# Minibinder designs against an IPExxxVDY family protein

The target was an IPExxxVDY family protein from Flavobacteriaceae, or possibly one domain of it.

Target sequence: MAAVYKISEELFDDSFRLIAIHTNLEGYQLAYFINSVSELRLKRSFKDLKIKEVTYPYYEWLDEFTETEWLLITNKVLQDIAVDSIGLFGQGSAQATNFLVAERKDVDFFLKINLENETQVSETLERIKGIPRVRMAYSLEAETLKSKQNLIF

Starting minibinder: SEEKKKLIKEIIDQYGIIIFLLEQIIWTIERLKKDPENAEKYIKQIKDEIKILKKDVKEFEKLLKELQ

Every structure and binding effect described here was predicted by computation, not measured.

## 1. Position 16

The first design changed the binder's glycine 16 to proline, at a first-helix position that only grazed target Tyr32. It was predicted to bind much more weakly, leaving the starting design as the incumbent. Pro16 rested against Tyr32, but binder Phe20 lost target Tyr59. Proline lacks a backbone amide hydrogen and probably distorted the helix.

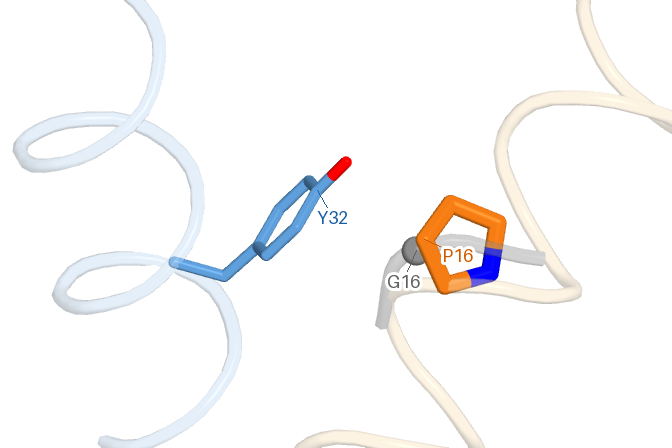
Glycine 16 to proline beside target Tyr32, with the old side chain in gray, the new one in orange and the target in blue. The close-ups each come from a single predicted structure, whose polar contacts are dashed; the discussion ignores those that don't recur across predictions.

## 2. Positions 13 and 17

Two first-helix mutations came together: aspartate 13 to threonine and isoleucine 17 to valine. Asp13 had touched target Phe33, while Ile17 lay against target Tyr28, Gln29, Tyr32 and Phe33. Predicted binding weakened, and the pair was dropped. Thr13 kept Phe33, but Val17 no longer reached Gln29 or Phe33. The shorter valine may have underfilled this largely aromatic patch, though neither mutation was isolated.

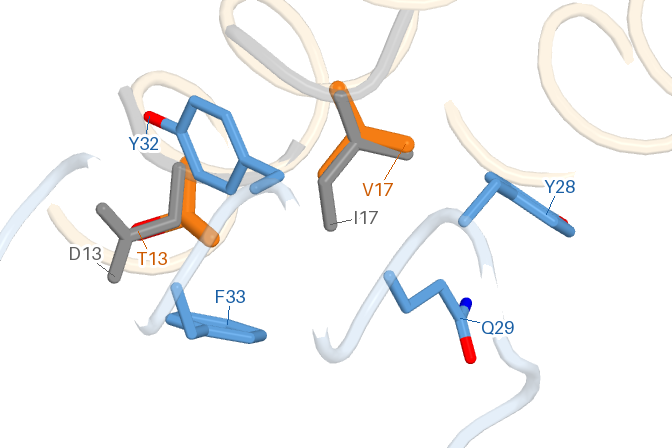
Isoleucine 17 to valine and aspartate 13 to threonine, with target Tyr28, Gln29, Tyr32 and Phe33.

## 3. Position 52

In the second helix, isoleucine 52 to methionine replaced a side chain that leaned on target Tyr28. The design was predicted to bind about as tightly as the incumbent, which stayed. Met52 touched both Tyr28 and Tyr32 of the target, and the binder shifted. Its Asp13 traded target Phe33 for a salt bridge with Arg41, its Ile17 gained target Asn35 and Ser36, and its Ile17 and Phe20 both left Tyr28. These gains and losses apparently cancelled.

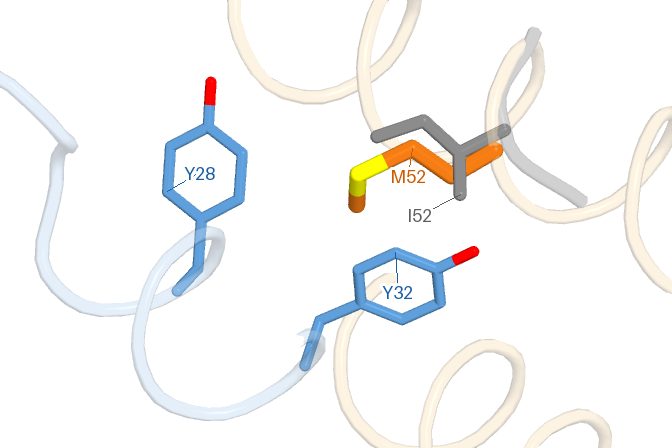
Isoleucine 52 to methionine near target Tyr28 and Tyr32, with the old binder superposed on the new pose.

## 4. Position 13

Aspartate 13 to asparagine removed the charge from the binder residue beside target Phe33. Predicted binding was essentially unchanged, and the mutation was not kept. Asn13, which has nearly the same shape, made the same contact, suggesting that the negative charge mattered little here.

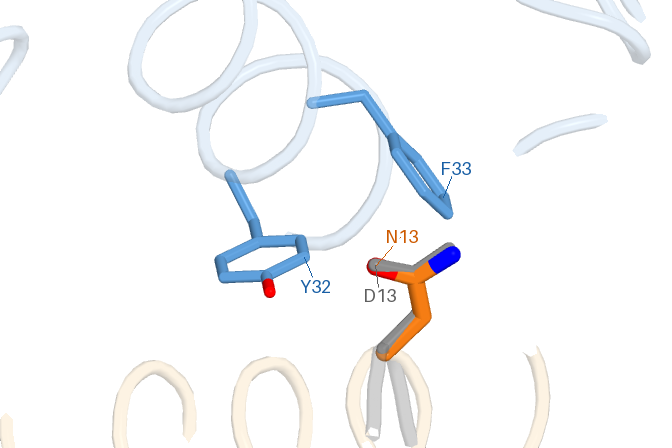
Aspartate 13 to asparagine, with target Tyr32 and Phe33.

## 5. Positions 13 and 20

This design combined aspartate 13 to serine with phenylalanine 20 to isoleucine. Asp13 had met target Phe33, and the Phe20 ring had sat among target Tyr28, Ala31, Tyr32 and Tyr59. The pair was predicted to bind far more weakly and was discarded. The binder could not be placed reliably, so no new contacts could be read. Losing the ring was a plausible cause, but the serine may have contributed.

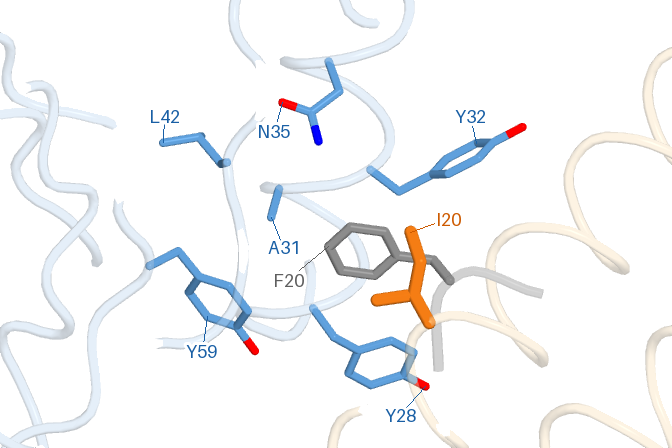
Phenylalanine 20 to isoleucine, with target Tyr28, Ala31, Tyr32, Asn35, Leu42 and Tyr59.

## 6. Position 52

Isoleucine 52 to alanine cut the second-helix side chain facing target Tyr28 down to a methyl group. This design was predicted to bind much more tightly and became the incumbent. Ala52 still touched Tyr28, and binder Gln24 now packed against target Tyr59. Isoleucine may have crowded Tyr28, with alanine letting the binder settle more comfortably. That would also explain why the bulky methionine had brought no gain.

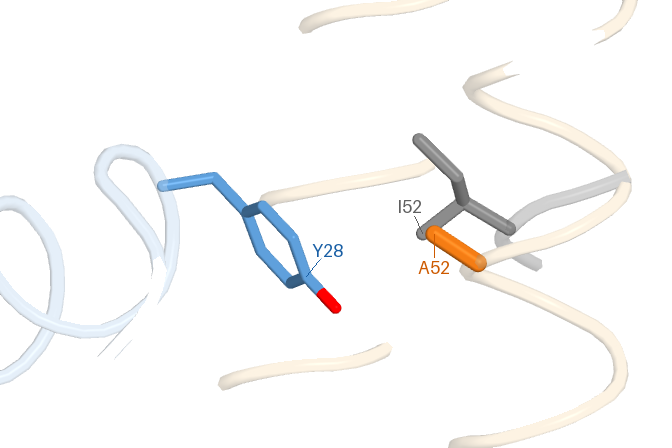
Isoleucine 52 to alanine beside target Tyr28.

## 7. Positions 24 and 27

Glutamine 24 to glutamate and tryptophan 27 to arginine were made together in the first helix. Gln24 had lain against target Arg44 and Tyr59, hydrogen bonding to the latter, while Trp27 only brushed target Lys43 in the incumbent. Tighter binding was predicted, and both mutations joined Ala52 in the new incumbent.

Glu24 and Arg27 each hydrogen bonded to the backbone of target Arg44. Arg27 also lay along target Phe46 and Lys43, despite sharing the lysine's charge. Binder Thr28 and Tyr42 gained contact with Phe46, and binder Lys41 bonded to its backbone. Binder Asp13 lost its contact and hydrogen bond with target Tyr32, while binder Arg31 was no longer near the like-charged Arg44. A better hold on this strand and loop probably explained the gain, but neither mutation could be credited alone.

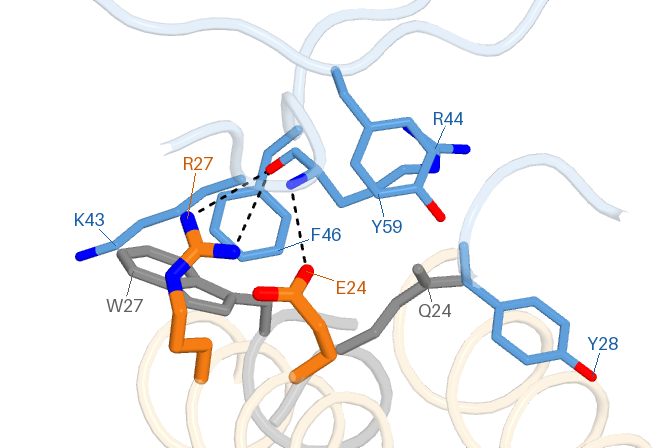
Tryptophan 27 to arginine and glutamine 24 to glutamate, with target Tyr28, Lys43, Arg44, Phe46 and Tyr59.

## 8. Positions 24 and 55

Glutamate 24 to aspartate shortened a side chain bonded to the target's Arg44 backbone, and lysine 55 to arginine replaced one that scarcely reached target Glu26. The design was predicted to bind more weakly, so the incumbent stood. Asp24 kept the bond and packed against Arg44, and Arg55 formed a salt bridge with Glu26. Binder Gln45 also met Arg44 and the Ala52 backbone bonded to target Tyr28, although binder Thr28 left target Phe46. With so much gained, the contacts did not readily explain the decline.

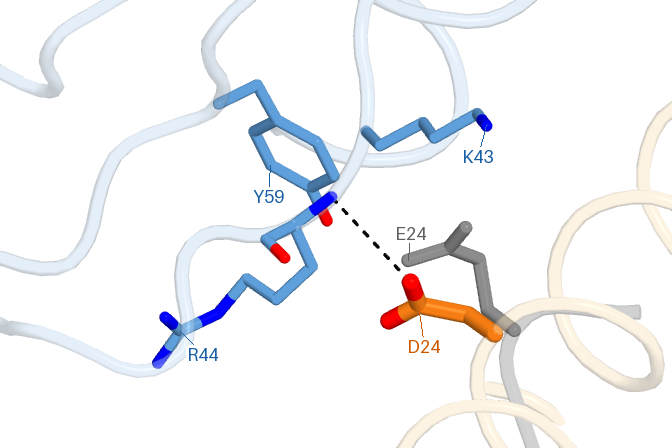
Glutamate 24 to aspartate, with target Lys43, Arg44 and Tyr59.

## 9. Positions 16 and 24

Here glycine 16 to alanine, at the edge of target Tyr32, accompanied glutamate 24 to lysine, at the bond to the target's Arg44 backbone. Predicted binding fell sharply, and neither was retained. Ala16 touched Tyr32, but Lys24 lost the bond and only skimmed target Tyr59. The binder shifted, separating its Phe20, Arg27 and Thr28 from target Tyr59, Lys43 and Phe46, respectively. Lysine cannot accept a hydrogen bond as glutamate does and may have been repelled by Arg44, though the alanine could also have contributed.

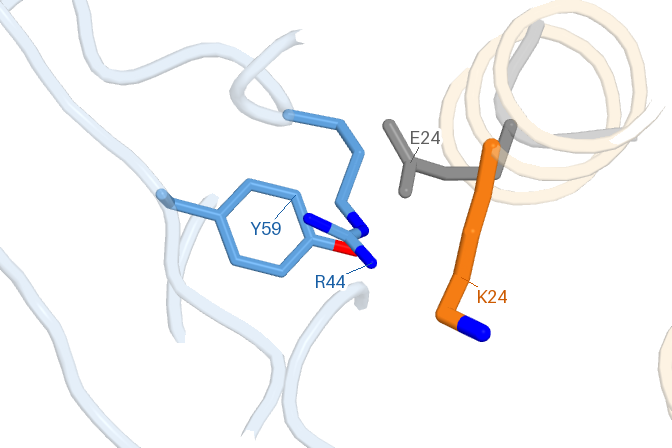
Glutamate 24 to lysine near target Arg44 and Tyr59, with the old binder superposed on the new pose.

## 10. Position 20

Phenylalanine 20 to isoleucine was now made alone, replacing the ring among target Tyr28, Ala31, Tyr32 and Tyr59. The design was predicted to bind more weakly, and Phe20 stayed. Ile20 missed Tyr59 but kept the others. Binder Asp13 regained target Tyr32, and binder Glu24 packed against target Arg44 but lost its backbone bond. Binder Thr28 and Lys41 let go of target Phe46. The ring's reach to Tyr59 probably helped hold the neighboring contacts in register.

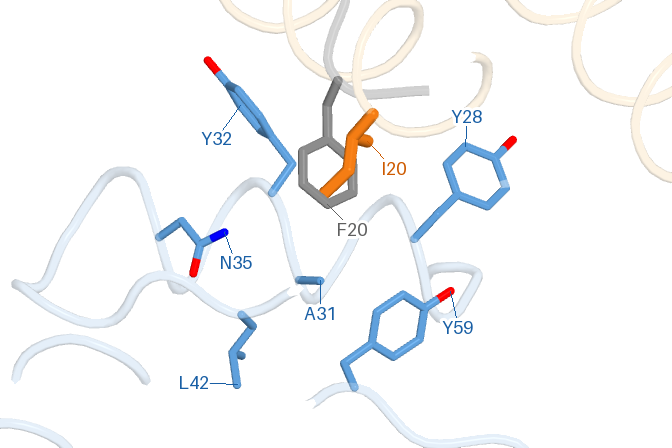
Phenylalanine 20 to isoleucine amid target Tyr28, Ala31, Tyr32, Asn35, Leu42 and Tyr59.

## 11. Positions 16 and 52

Glycine 16 to tyrosine and alanine 52 to valine enlarged two small binder residues, one just touching target Tyr32 and the other against target Tyr28. Much weaker binding was predicted, and the incumbent remained. Tyr16 lay on Tyr32, and Val52 reached target Glu26 as well as Tyr28, but binder Asp56 lost its packing against Tyr28. Crowding at either site was plausible, and valine restored the branching that isoleucine had carried at position 52.

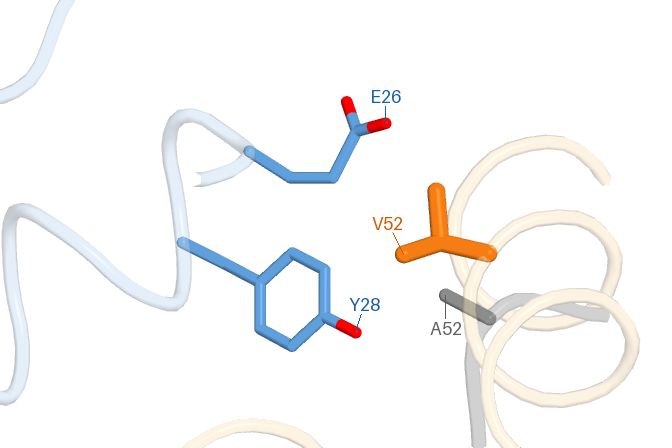
Alanine 52 to valine, with target Glu26 and Tyr28.

## 12. Position 45

Glutamine 45 to arginine lengthened a second-helix residue in marginal contact with target Arg44 and Phe46. The prediction showed no real change in binding, so Gln45 was kept. Arg45 packed against both, bonded to the target's Ser45 backbone and formed a salt bridge with target Asp48. Its closeness to the positive Arg44, and the loss of binder Tyr42's contact with Phe46, may have offset those gains.

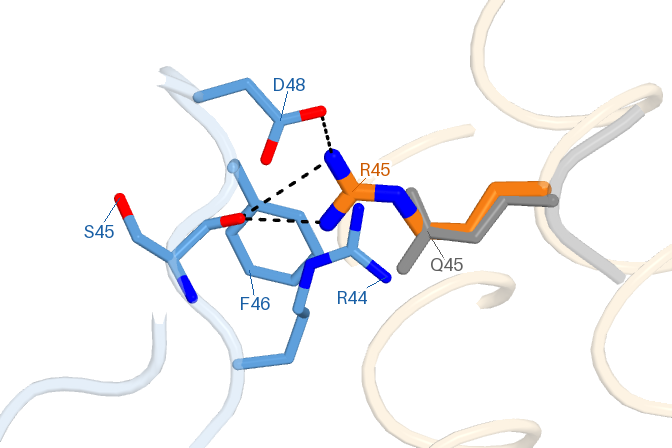
Glutamine 45 to arginine, with target Arg44, Ser45, Phe46 and Asp48.

## 13. Position 57

Valine 57 to isoleucine altered a second-helix residue with no consistent target contact. The design was predicted to bind far more weakly and was set aside. Ile57 made no consistent contact either. The binder's Ala52 backbone gained a bond to target Tyr28, its Asp56 stopped packing on that ring, and its Arg27 drew away from target Lys43. The extra bulk may have disturbed packing between the binder's helices, but the contacts did not account for so large a loss.

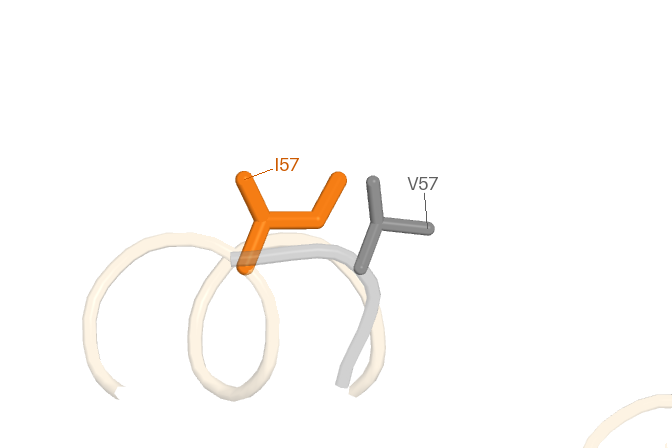
Valine 57 to isoleucine, with the old binder superposed on the new pose and no target residue near enough to draw.

## 14. Position 28

Threonine 28 to valine swapped a hydroxyl for a methyl group where the first helix met target Phe46. Binding was predicted to weaken, and the threonine stayed. Val28 hardly reached Phe46 despite its similar size and greater hydrophobicity, so the hydroxyl may have helped position this part of the binder.

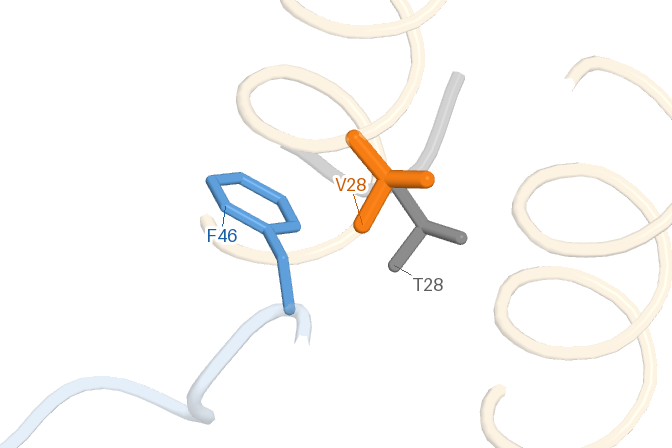
Threonine 28 to valine beside target Phe46.

## 15. Position 31

Arginine 31 to methionine changed another first-helix residue lying against target Phe46. This design was predicted to bind about as well as the incumbent and did not replace it. Met31 preserved the contact, suggesting that a long, flexible side chain sufficed without the charge.

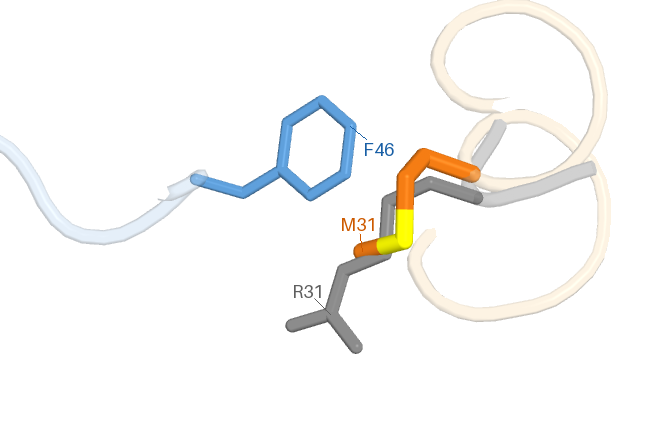
Arginine 31 to methionine beside target Phe46.

## 16. Positions 17 and 31

Isoleucine 17 to threonine was paired with arginine 31 to tyrosine. Ile17 had contacted target Tyr28, Gln29, Tyr32 and Phe33, and Arg31 had contacted target Phe46. The pair was predicted to bind much more weakly and was dropped. Both new residues kept the same partners, so lost contacts were not the explanation. A polar hydroxyl may have suited the aromatic patch poorly, or the rigid tyrosine may have fitted badly against Phe46.

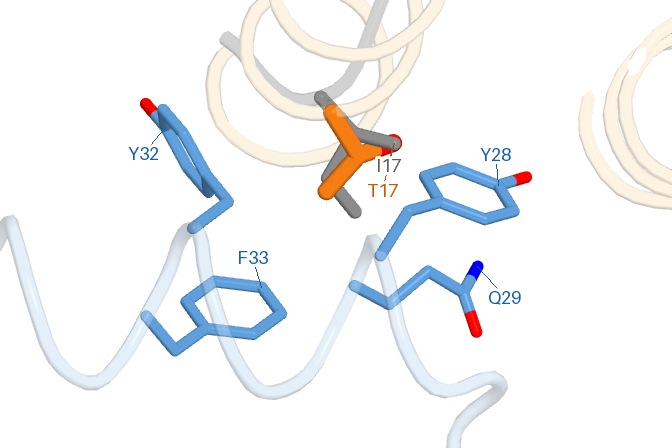
Isoleucine 17 to threonine, with target Tyr28, Gln29, Tyr32 and Phe33.

## 17. Position 27

Arginine 27 to glutamate reversed the charge of the binder residue that lay along target Lys43 and Phe46 and bonded to the Arg44 backbone. Predicted binding weakened, leaving Arg27 in place. Glu27 only grazed Phe46. Binder Glu24 traded its own backbone bond for packing against Arg44, and binder Phe20 lost target Tyr59, although binder Gln45 gained Phe46. Arginine's reach and ability to donate hydrogen bonds apparently outweighed any repulsion from Lys43.

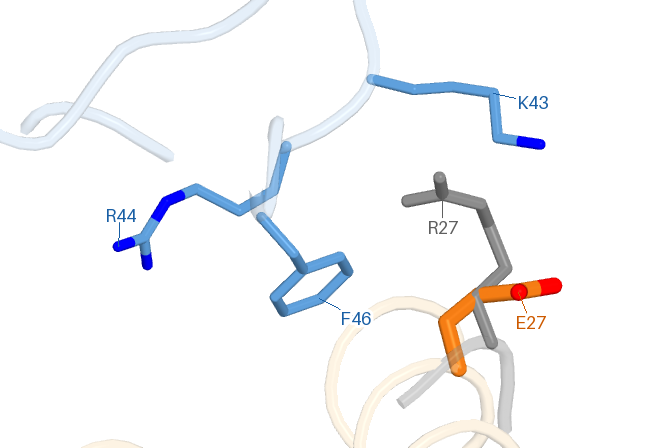
Arginine 27 to glutamate, with target Lys43, Arg44 and Phe46.

## 18. Positions 24 and 42

Glutamate 24 to lysine was combined with tyrosine 42 to glutamine. Glu24 had bonded to the target's Arg44 backbone, and binder Tyr42 had rested on target Phe46. The design was predicted to bind far more weakly, and the incumbent held. No dependable binding geometry emerged. Both designs containing Lys24 had fared badly, which cast suspicion on it, but each carried a second mutation.

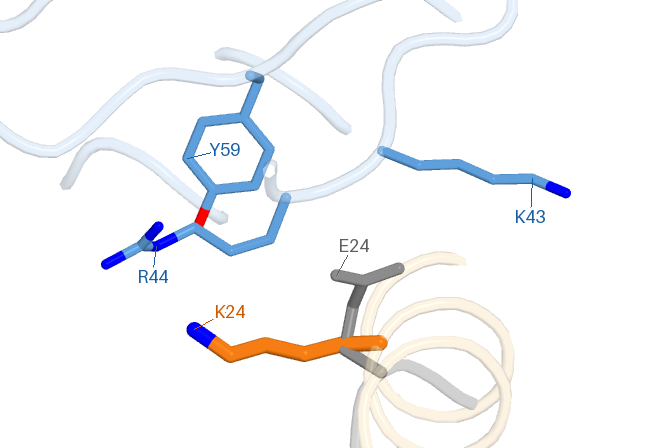
Glutamate 24 to lysine near target Lys43, Arg44 and Tyr59, with the variant superposed on the earlier design's pose.

## 19. Position 56

Aspartate 56 to valine replaced a second-helix residue that packed against target Tyr28 and hydrogen bonded to both it and Gln29. Predicted binding stayed about level, and the mutation was not adopted. Val56 kept the packing without the bonds. Those bonds may have added little over bonds to water, or nonpolar contact may have compensated.

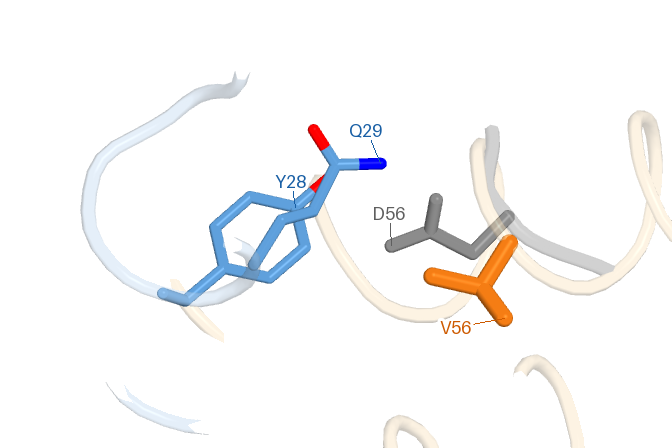
Aspartate 56 to valine, with target Tyr28 and Gln29.

## The best design and what the target wanted

Design 7 was the best overall, carrying isoleucine 52 to alanine, glutamine 24 to glutamate and tryptophan 27 to arginine. It was predicted to bind much more tightly than the start, with a confidently modelled interface.

Final sequence: SEEKKKLIKEIIDQYGIIIFLLEEIIRTIERLKKDPENAEKYIKQIKDEIKALKKDVKEFEKLLKELQ

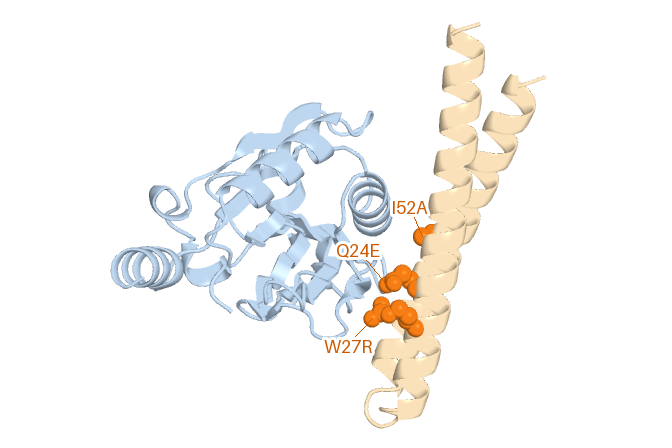
The final complex, with the target in pale blue, the binder in pale orange and the side chains that differ from the start as orange spheres.

On the target's helical patch around Tyr28, Tyr32 and Phe33, the predictions favored a close nonpolar fit. The binder supplied Ile17, Leu21 and the Phe20 ring, which extended to target Tyr59. Alanine was preferred at binder position 52, facing Tyr28. Every design that replaced Gly16 or Ile17 did worse, although only proline at 16 was tested alone.

Along the target's Lys43, Arg44 and Phe46, the predictions favored hydrogen bonds to the backbone from binder Glu24, Arg27 and Lys41, with Thr28, Arg31 and Tyr42 gathered around the Phe46 ring. Conservative or flexible alternatives were tolerated at binder positions 13, 31, 45 and 56, though none helped.

The predictions argued against proline at binder position 16, isoleucine at 20 or 57, glutamate at 27, valine at 28 and, less certainly, lysine at 24. Designs that added salt bridges brought no predicted gain, whereas the largest improvement came from making a side chain smaller.